Mutating a helical minibinder against RsfS

The target is the ribosomal silencing factor RsfS from Cyanophyceae.

Target sequence: MTKSHLHIENYSTEQKINQPTSSSISSQEFALMIADAADDRKANNIILLNVEKLSYLADYFVIMTGFSQPQLRAISMAIEDKVYEKLHRLPTRIEGKNEGNWILHDYGDVIAHIFLPEARDFYDLEAFWGSAERTIFQSK

Starting binder sequence: HMTREEREARQRELRGLIEEAAAEILRLLELYEEVQRAIARADGEEERALRRRAARVRSQAIDAIVNYYDKASALVDVIAAGQ

Predicted complex (target, then binder):
């Protein structure tokens, strides 16, 4: 169906207040960058779930395990630092920093989930999204 | 310091809350998809209004996921306390 493009202007410069950074990457590439940052802090069992056809909430979930509350925070910080360094992106929200058992980073197109092992087993987010295509990140 | 019976009752309660939270997540995901389909059919000011609604529903879905994690975290803590 043809849509009206009322803002097709003769002057192609738009208000680009939220312009892309110097790096324009796919959601999959972004999810891999998050996984790589987490791996640098020894996150375990890092899984990428392609959820773009299931929910529209995001394109990817990145799910990973840390083995202590301080490690969860270290992984969280490493993700923030690398994403900002490479893409100049900030998460729209971070949840769970004070809870100790999990941390969530919402970037819009990718959501990172960082769990302690028992919490990850119980939450079973992978089964919750069981029809999603999954990729096991290979630790370097 | 909980008794065994109190701990087991709390676990049952939390499992119920977790199931409710999971159902709410699914409800909000379905609603989000409905709004996204409406966006695909809209343009102009209607499209912009629907995009704002989508953002609110998405935020509610993230809140529901957070609630799910909070209840599951509480259950993990109760189980660990009973060893």
């Amino acid at each position: 169906m043809t849509k009206s493009h009322l803002h097709i202007e003769n002057y192609s410069t738009e208000q680009k207040i939220n312009q892309p950074t110097s790096s324009s990457i796919s959601s999959q590439e972004f999810a891999l960058m998050i996984a790589d940052a987490a791996d640098d802090r020894k996150a375990n069992n890092i899984i990428l779930l392609n959820v773009e056809k299931l929910s529209y909430l995001a394109d990817y979930f990145v799910i990973m395990t840390g083995f202590s509350q301080p490690q969860l925070r270290a992984i969280s910080m490493a993700i923030e630092d690398k994403v900002y360094e490479k893409l100049h992106r900030l998460p729209t929200r971070i949840e769970g920093k004070n809870e100790g058992n999990w941390i969530l980073h919402d970037y819009g197109d990718v959501i990172a989930h960082i769990f302690l092992p028992e919490a990850r087993d119980f939450y079973d987010l992978e089964a919750f999204w069981g029809s999603a295509e999954r990729t096991i990140f290979q630790s370097k | 310091h909980m008794t065994r019976e109190e701990r087991e009752a709390r676990q049952r309660e939390l499992r119920g809350l977790i199931e409710e939270a999971a159902a709410e997540i699914l409800r909000l995901l379905e609603l989000y998809e409905e709004v996204q389909r409406a966006i695909a059919r809209a343009d102009g000011e209607e499209e912009r209004a629907l995009r704002r609604r989508a953002a609110r529903v998405r935020s509610q879905a993230i809140d529901a996921i957070v609630n799910y994690y909070d209840k599951a975290s509480a259950l993990v803590d109760v189980i660990a306390a009973g060893q």

All structures and effects on binding described here are a prediction model's estimates, presumably reasonable but never measured.

Step 1 makes R41->H/R58->E in the starting binder, and the predicted binding outlook is strongly negative. The model cannot place this variant on the target reliably. In the parent, meaning the best design so far, R41 on helix 1 has no stable contact. R58 on helix 2 forms a salt bridge with target D106 and hydrogen-bonds to the backbone of target L57 and G108. Glutamate cannot donate those bonds and would repel the aspartate, so position 58 is the likelier cause, although the mutations are not separated here. Neither is kept.

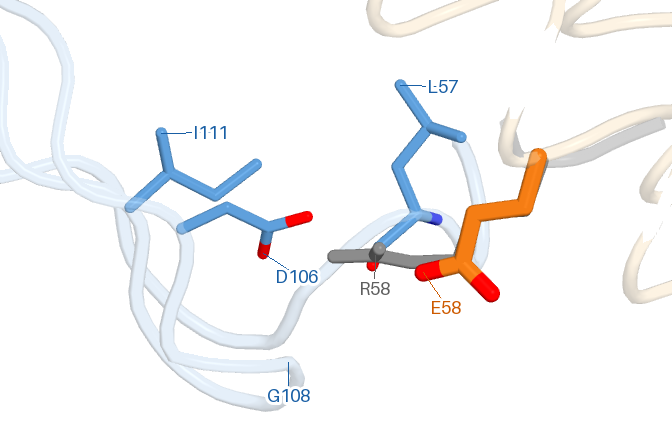
R58->E near target L57, D106, G108 and I111, with the variant laid onto the parent's pose, the old side chain gray, the new one orange and target residues blue. In every panel, a dashed line is a polar contact in that particular model; some don't hold up in repeat predictions, and the text doesn't count them.

In step 2, with E33->D, predicted binding comes out stronger than for the parent. On helix 1, the binder's E33 rests against target Y56. The shorter aspartate keeps that contact, adds target Y11 and S55, and hydrogen-bonds to the Y56 backbone. The charge is unchanged, so the gain plausibly comes from a carboxylate better placed for this loop. Elsewhere, the backbone of binder S59 gains a hydrogen bond to target R93, while binder L26 leaves target F128 and binder Y68 loses its bond to the backbone of target Y123. This variant becomes the parent.

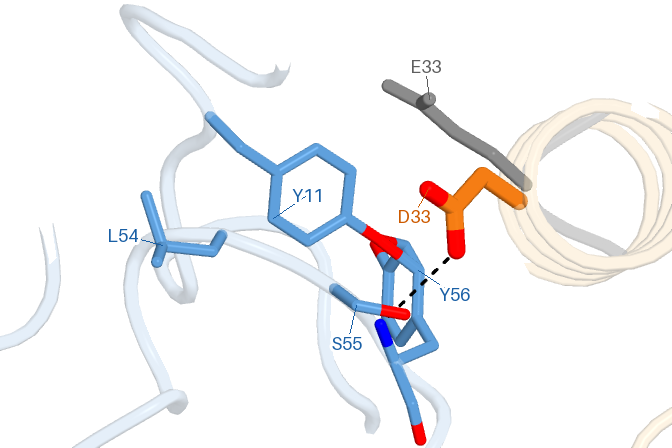
E33->D beside target Y11, L54, S55 and Y56, with the old binder laid onto the new pose.

Against the target, the Y68->V form of step 3 is predicted to perform on a par with the parent. Binder Y68, on helix 2, only grazes target F122 and Y123 at this stage, which may be why the ring is dispensable. Valine touches target L6 instead, and binder A22 and E30 pick up target I8 and Y11, respectively. These contacts near the target's N-terminus bring no net gain, and Y68 stays.

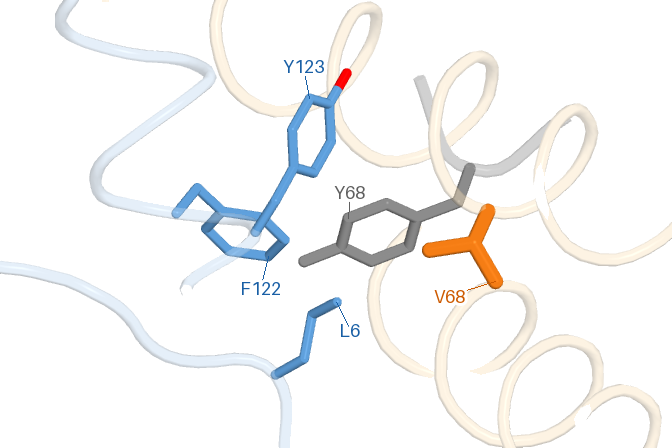
Y68->V with target L6, F122 and Y123.

In step 4, Y69->L/A72->I is expected to improve binding. Both positions are on helix 2. Binder Y69 lies against target W102, F115, Y123 and L125, with hydrogen bonds to H113 and, through its own backbone, to Y123. Leucine remains among target W102, F115 and Y123, and its backbone now bonds to W102. At binder position 72, alanine touches target Y123, whereas isoleucine reaches A119 and F122.

The pose also shifts, bringing binder A22, L26 and Y68 against target F128. A smaller side chain at 69 and a larger one at 72 may seat the helix better on this aromatic surface, but neither mutation can be credited alone. Both join D33 in the new parent.

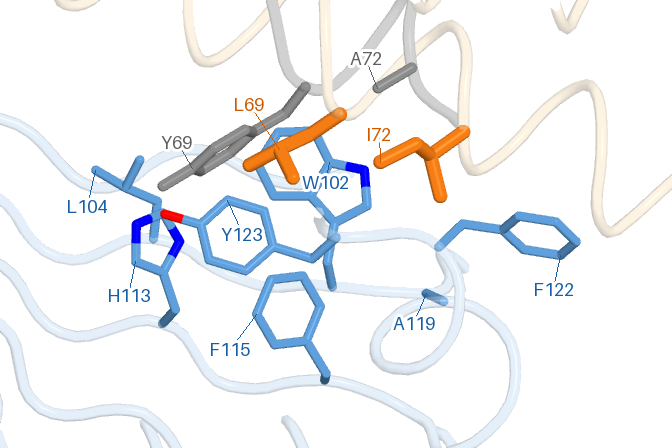
Y69->L/A72->I among target W102, L104, H113, F115, A119, F122 and Y123.

In step 5, the binder bearing A40->R/A61->V is modelled to engage the target about as tightly as the parent does. A40 on helix 1 has no lasting contact, while arginine reaches far enough to hydrogen-bond to target Y56. On helix 2, valine firms up the faint contact of A61 with target L57, and binder I62 now meets target D106. The added contacts do not translate into a better result, so the parent stands.

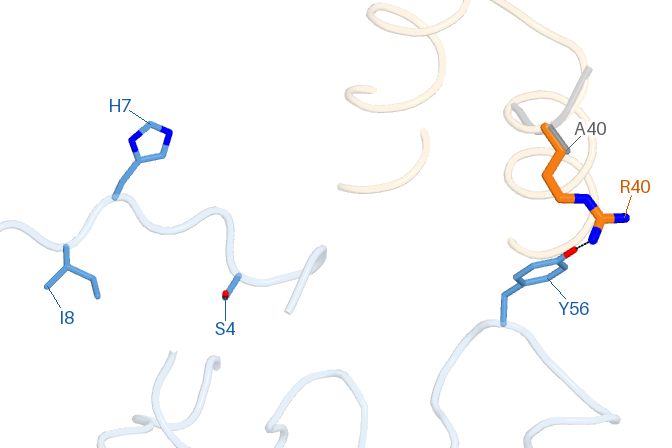
A40->R with target S4, H7, I8 and Y56.

In step 6, the computed interaction between the target and the E19->A variant is essentially unaffected. Neither side chain at this helix 1 position holds a contact with the target, so removing the charge presumably costs little. Binder V76 gains a contact with target A119, to no evident effect. The mutation is not carried forward.

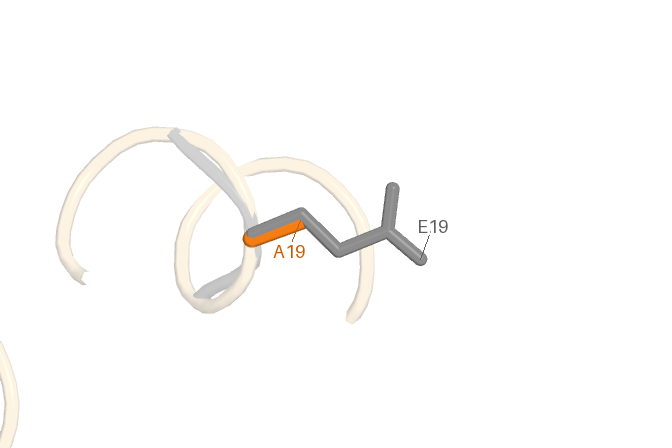
E19->A, with no target residue near enough to be drawn.

Step 7 makes I25->F/L69->F, and the predicted binding outlook is negative. On helix 1, phenylalanine keeps the contact of I25 with target F128 and adds target L57. At binder position 69, it keeps the leucine's contacts and adds target H113. However, binder Y68 loses touch with target F128. The larger rings may prop the helices out of their best fit, though either mutation could be responsible. The parent keeps I25 and L69.

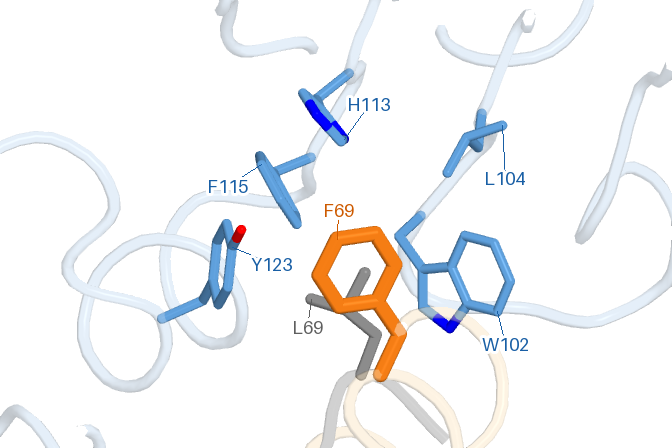
L69->F among target W102, L104, H113, F115 and Y123.

In step 8, with A40->E/L69->N, predicted binding comes out about equal to the parent's. Glutamate gives the otherwise idle position 40 a hydrogen bond to target Y56. Asparagine gives up the leucine's contacts with target F115 and Y123, but still lies against W102 and keeps the backbone hydrogen bond to it. Binder V76 also gains target A119. Asparagine resembles leucine in shape and may preserve what matters most, or the gains may offset a loss. The parent is unchanged.

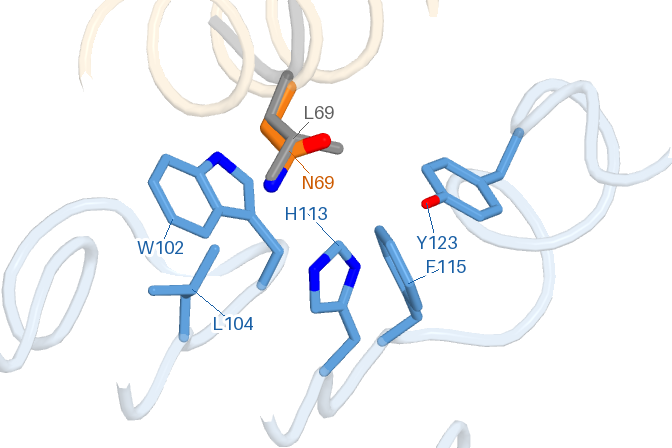
L69->N among target W102, L104, H113, F115 and Y123.

Against the target, the I62->Q form of step 9 is predicted to perform far worse than the parent. Both side chains sit on helix 2 against target R93, so the contacts alone do not explain the drop. One possibility is that the polar amide pays a cost for shedding water near the hydrophobic target residues L57, L104 and I111, without finding a hydrogen-bond partner in return. The binder keeps I62.

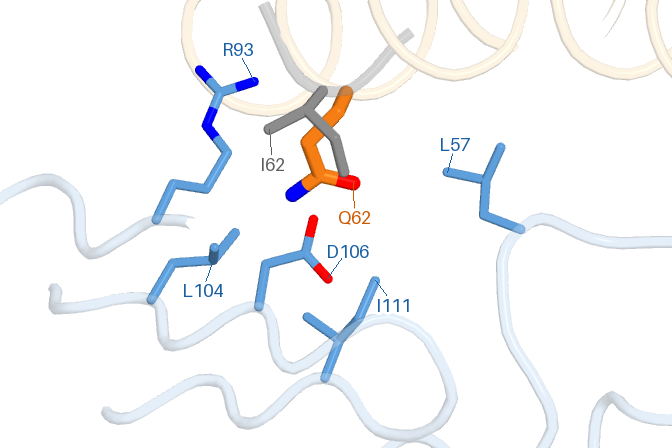
I62->Q with target L57, R93, L104, D106 and I111.

In step 10, A40->H is expected to leave binding as it is. Histidine hydrogen-bonds to target Y56, which alanine does not reach. Arginine and glutamate form such a bond too, and none of these variants pulls ahead. A bond at the rim of an interface may do little more than replace one to water. A40 stays.

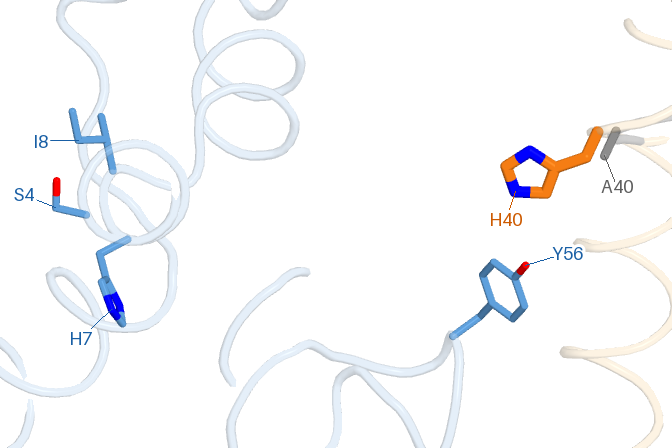
A40->H with target S4, H7, I8 and Y56.

In step 11, the binder bearing D63->N/L75->P is modelled to engage the target far less tightly than the parent does. Asparagine reduces the salt bridge between binder D63 and target R93 to a hydrogen bond. Proline loses the contact of L75 with target F122 and, lacking a backbone NH, tends to disrupt helices. Nearby, binder S73, V76 and I79 lose their respective interactions with target N101 (a hydrogen bond), E118 and F122. That pattern suggests a disturbed end of helix 2, but each mutation's share is unknown. Both are dropped.

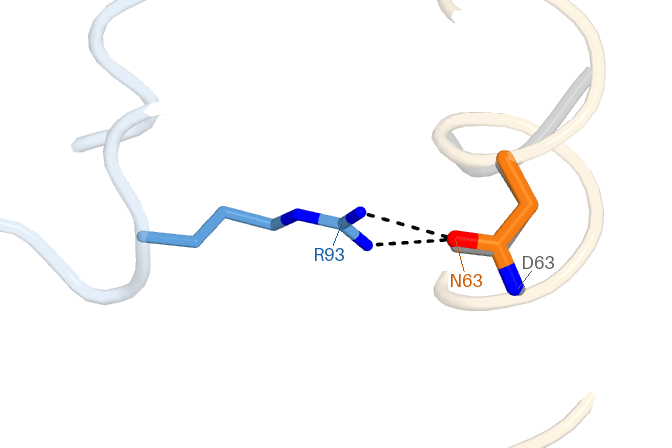
D63->N beside target R93.

In step 12, the computed interaction between the target and the L69->V variant suffers. Valine still touches target W102 and Y123, but loses F115 and the backbone hydrogen bond to W102. The bond between binder S73 and target N101 also goes. The asparagine variant lacks the F115 contact too and holds level, albeit with a second mutation, so the lost hydrogen bonds and valine's short, beta-branched shape are the more likely explanation. L69 is retained.

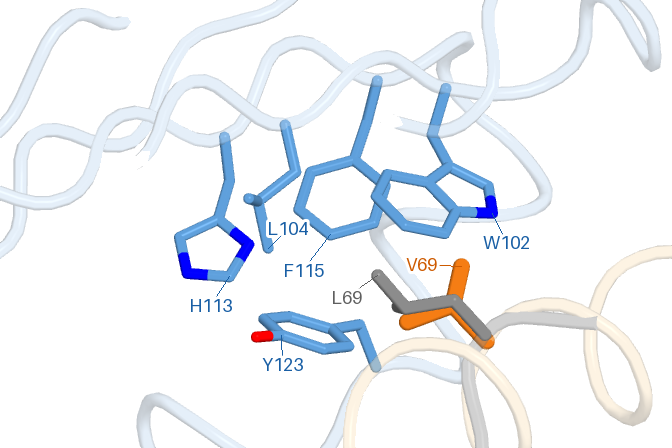
L69->V among target W102, L104, H113, F115 and Y123.

Step 13 makes R58->S, for which the predicted binding outlook is negative. Serine only brushes target L57, losing the arginine's salt bridge to target D106 and its bonds to the L57 and G108 backbone. New contacts from binder A61, I62 and V76 to target L57, D106 and A119, respectively, do not compensate. This single mutation supports the reading of step 1: the site seems to favor a long, positive hydrogen-bond donor. R58 stays.

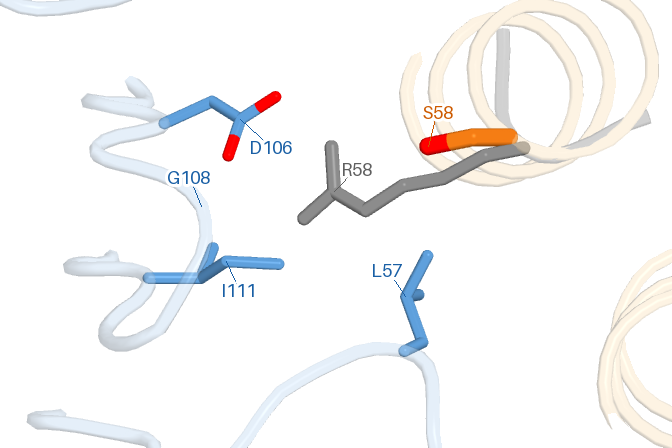
R58->S near target L57, D106, G108 and I111.

In step 14, with L75->I, predicted binding comes out about level with the parent's. Both isomers lie against target F122 from near the end of helix 2, suggesting that this contact depends more on hydrophobic bulk than on exact branching. The parent keeps its leucine.

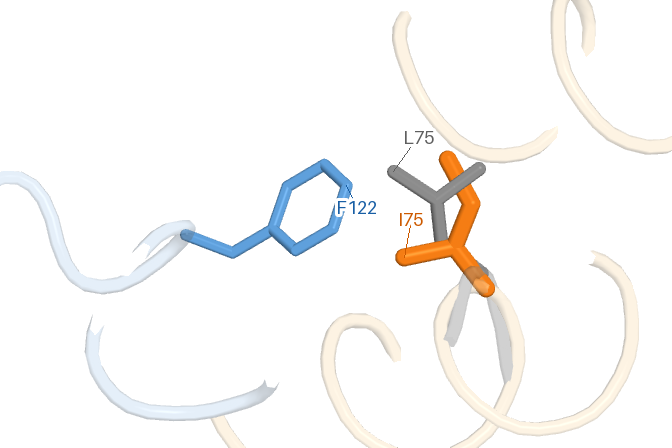
L75->I beside target F122.

Against the target, the Q36->F/E47->H form of step 15 is predicted to perform much like the parent. On helix 1, phenylalanine keeps the contact of Q36 with target Y56 and adds target Q15, K16 and I17. Position 47 on helix 2 has no stable contact with either side chain. Binder R58 gains target N18, and binder I62 gains target D106. As in step 3, contacts with the target's N-terminal stretch seem to add little, perhaps because it is flexible. Neither mutation is kept.

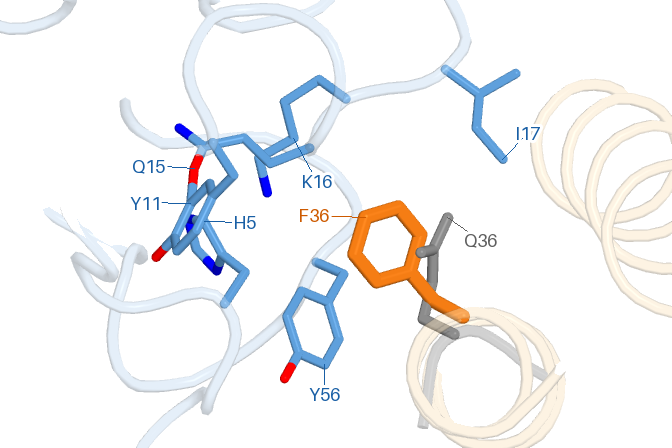
Q36->F with target H5, Y11, Q15, K16, I17 and Y56.

In step 16, I39->E is expected to leave binding unchanged. This helix 1 position makes no persistent contact with the target before or after, which probably explains why it tolerates a switch from hydrophobic to charged. The parent stands.

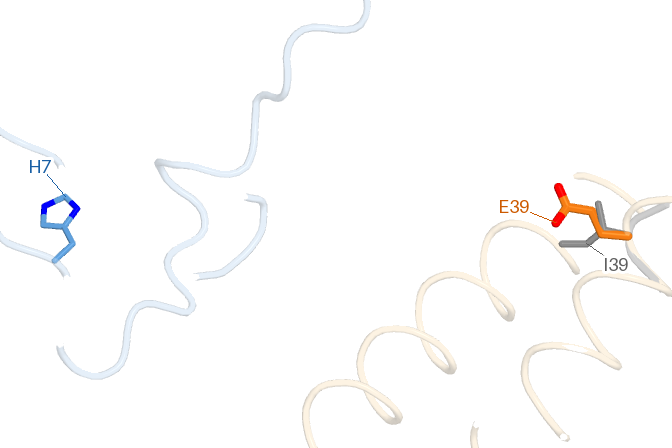
I39->E with target H7.

The best design in the series is that of step 4, which carries E33->D/Y69->L/A72->I. It has a confidently modelled interface and is predicted to bind far better than the starting binder.

Final binder sequence: HMTREEREARQRELRGLIEEAAAEILRLLELYDEVQRAIARADGEEERALRRRAARVRSQAIDAIVNYLDKISALVDVIAAGQ

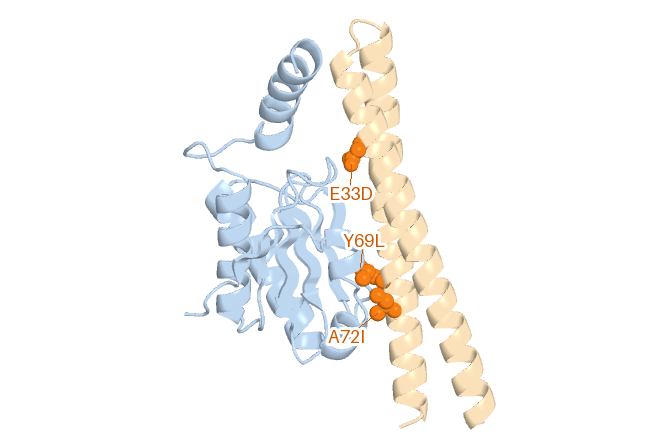
The whole final complex, with the target pale blue, the binder pale orange and the side chains that differ from the start as orange spheres.

The predictions favor a binder that covers the target's aromatic surface with mostly aliphatic side chains. On helix 2, V66 and L69 meet target W102, with L69 also reaching F115 and Y123, while I72, L75, V76 and I79 gather around target F122. Leucine at 69 together with isoleucine at 72 is the favored pairing, although a variant with asparagine at 69 holds level. Position 75 accepts leucine or isoleucine. On helix 1, A22, I25 and L26 cover target F128, and L29 meets target L57 and W129.

Around this surface, the predictions favor a short acid at binder position 33 to bond to the backbone of target Y56, and arginine at 58 to pair with target D106 and the nearby backbone. Against target R93, they strongly prefer isoleucine to glutamine at binder position 62, and the salt bridge from binder D63 is probably worth keeping.

They argue against removing the binder's R58, putting a polar amide at 62 or shortening 69 to valine. On the less direct evidence of paired mutations, they also disfavor an acid at 58, proline at 75, and phenylalanines at 25 and 69 together. Changes at binder positions 19, 36, 39, 40 and 47 bring no predicted benefit, even when they add contacts.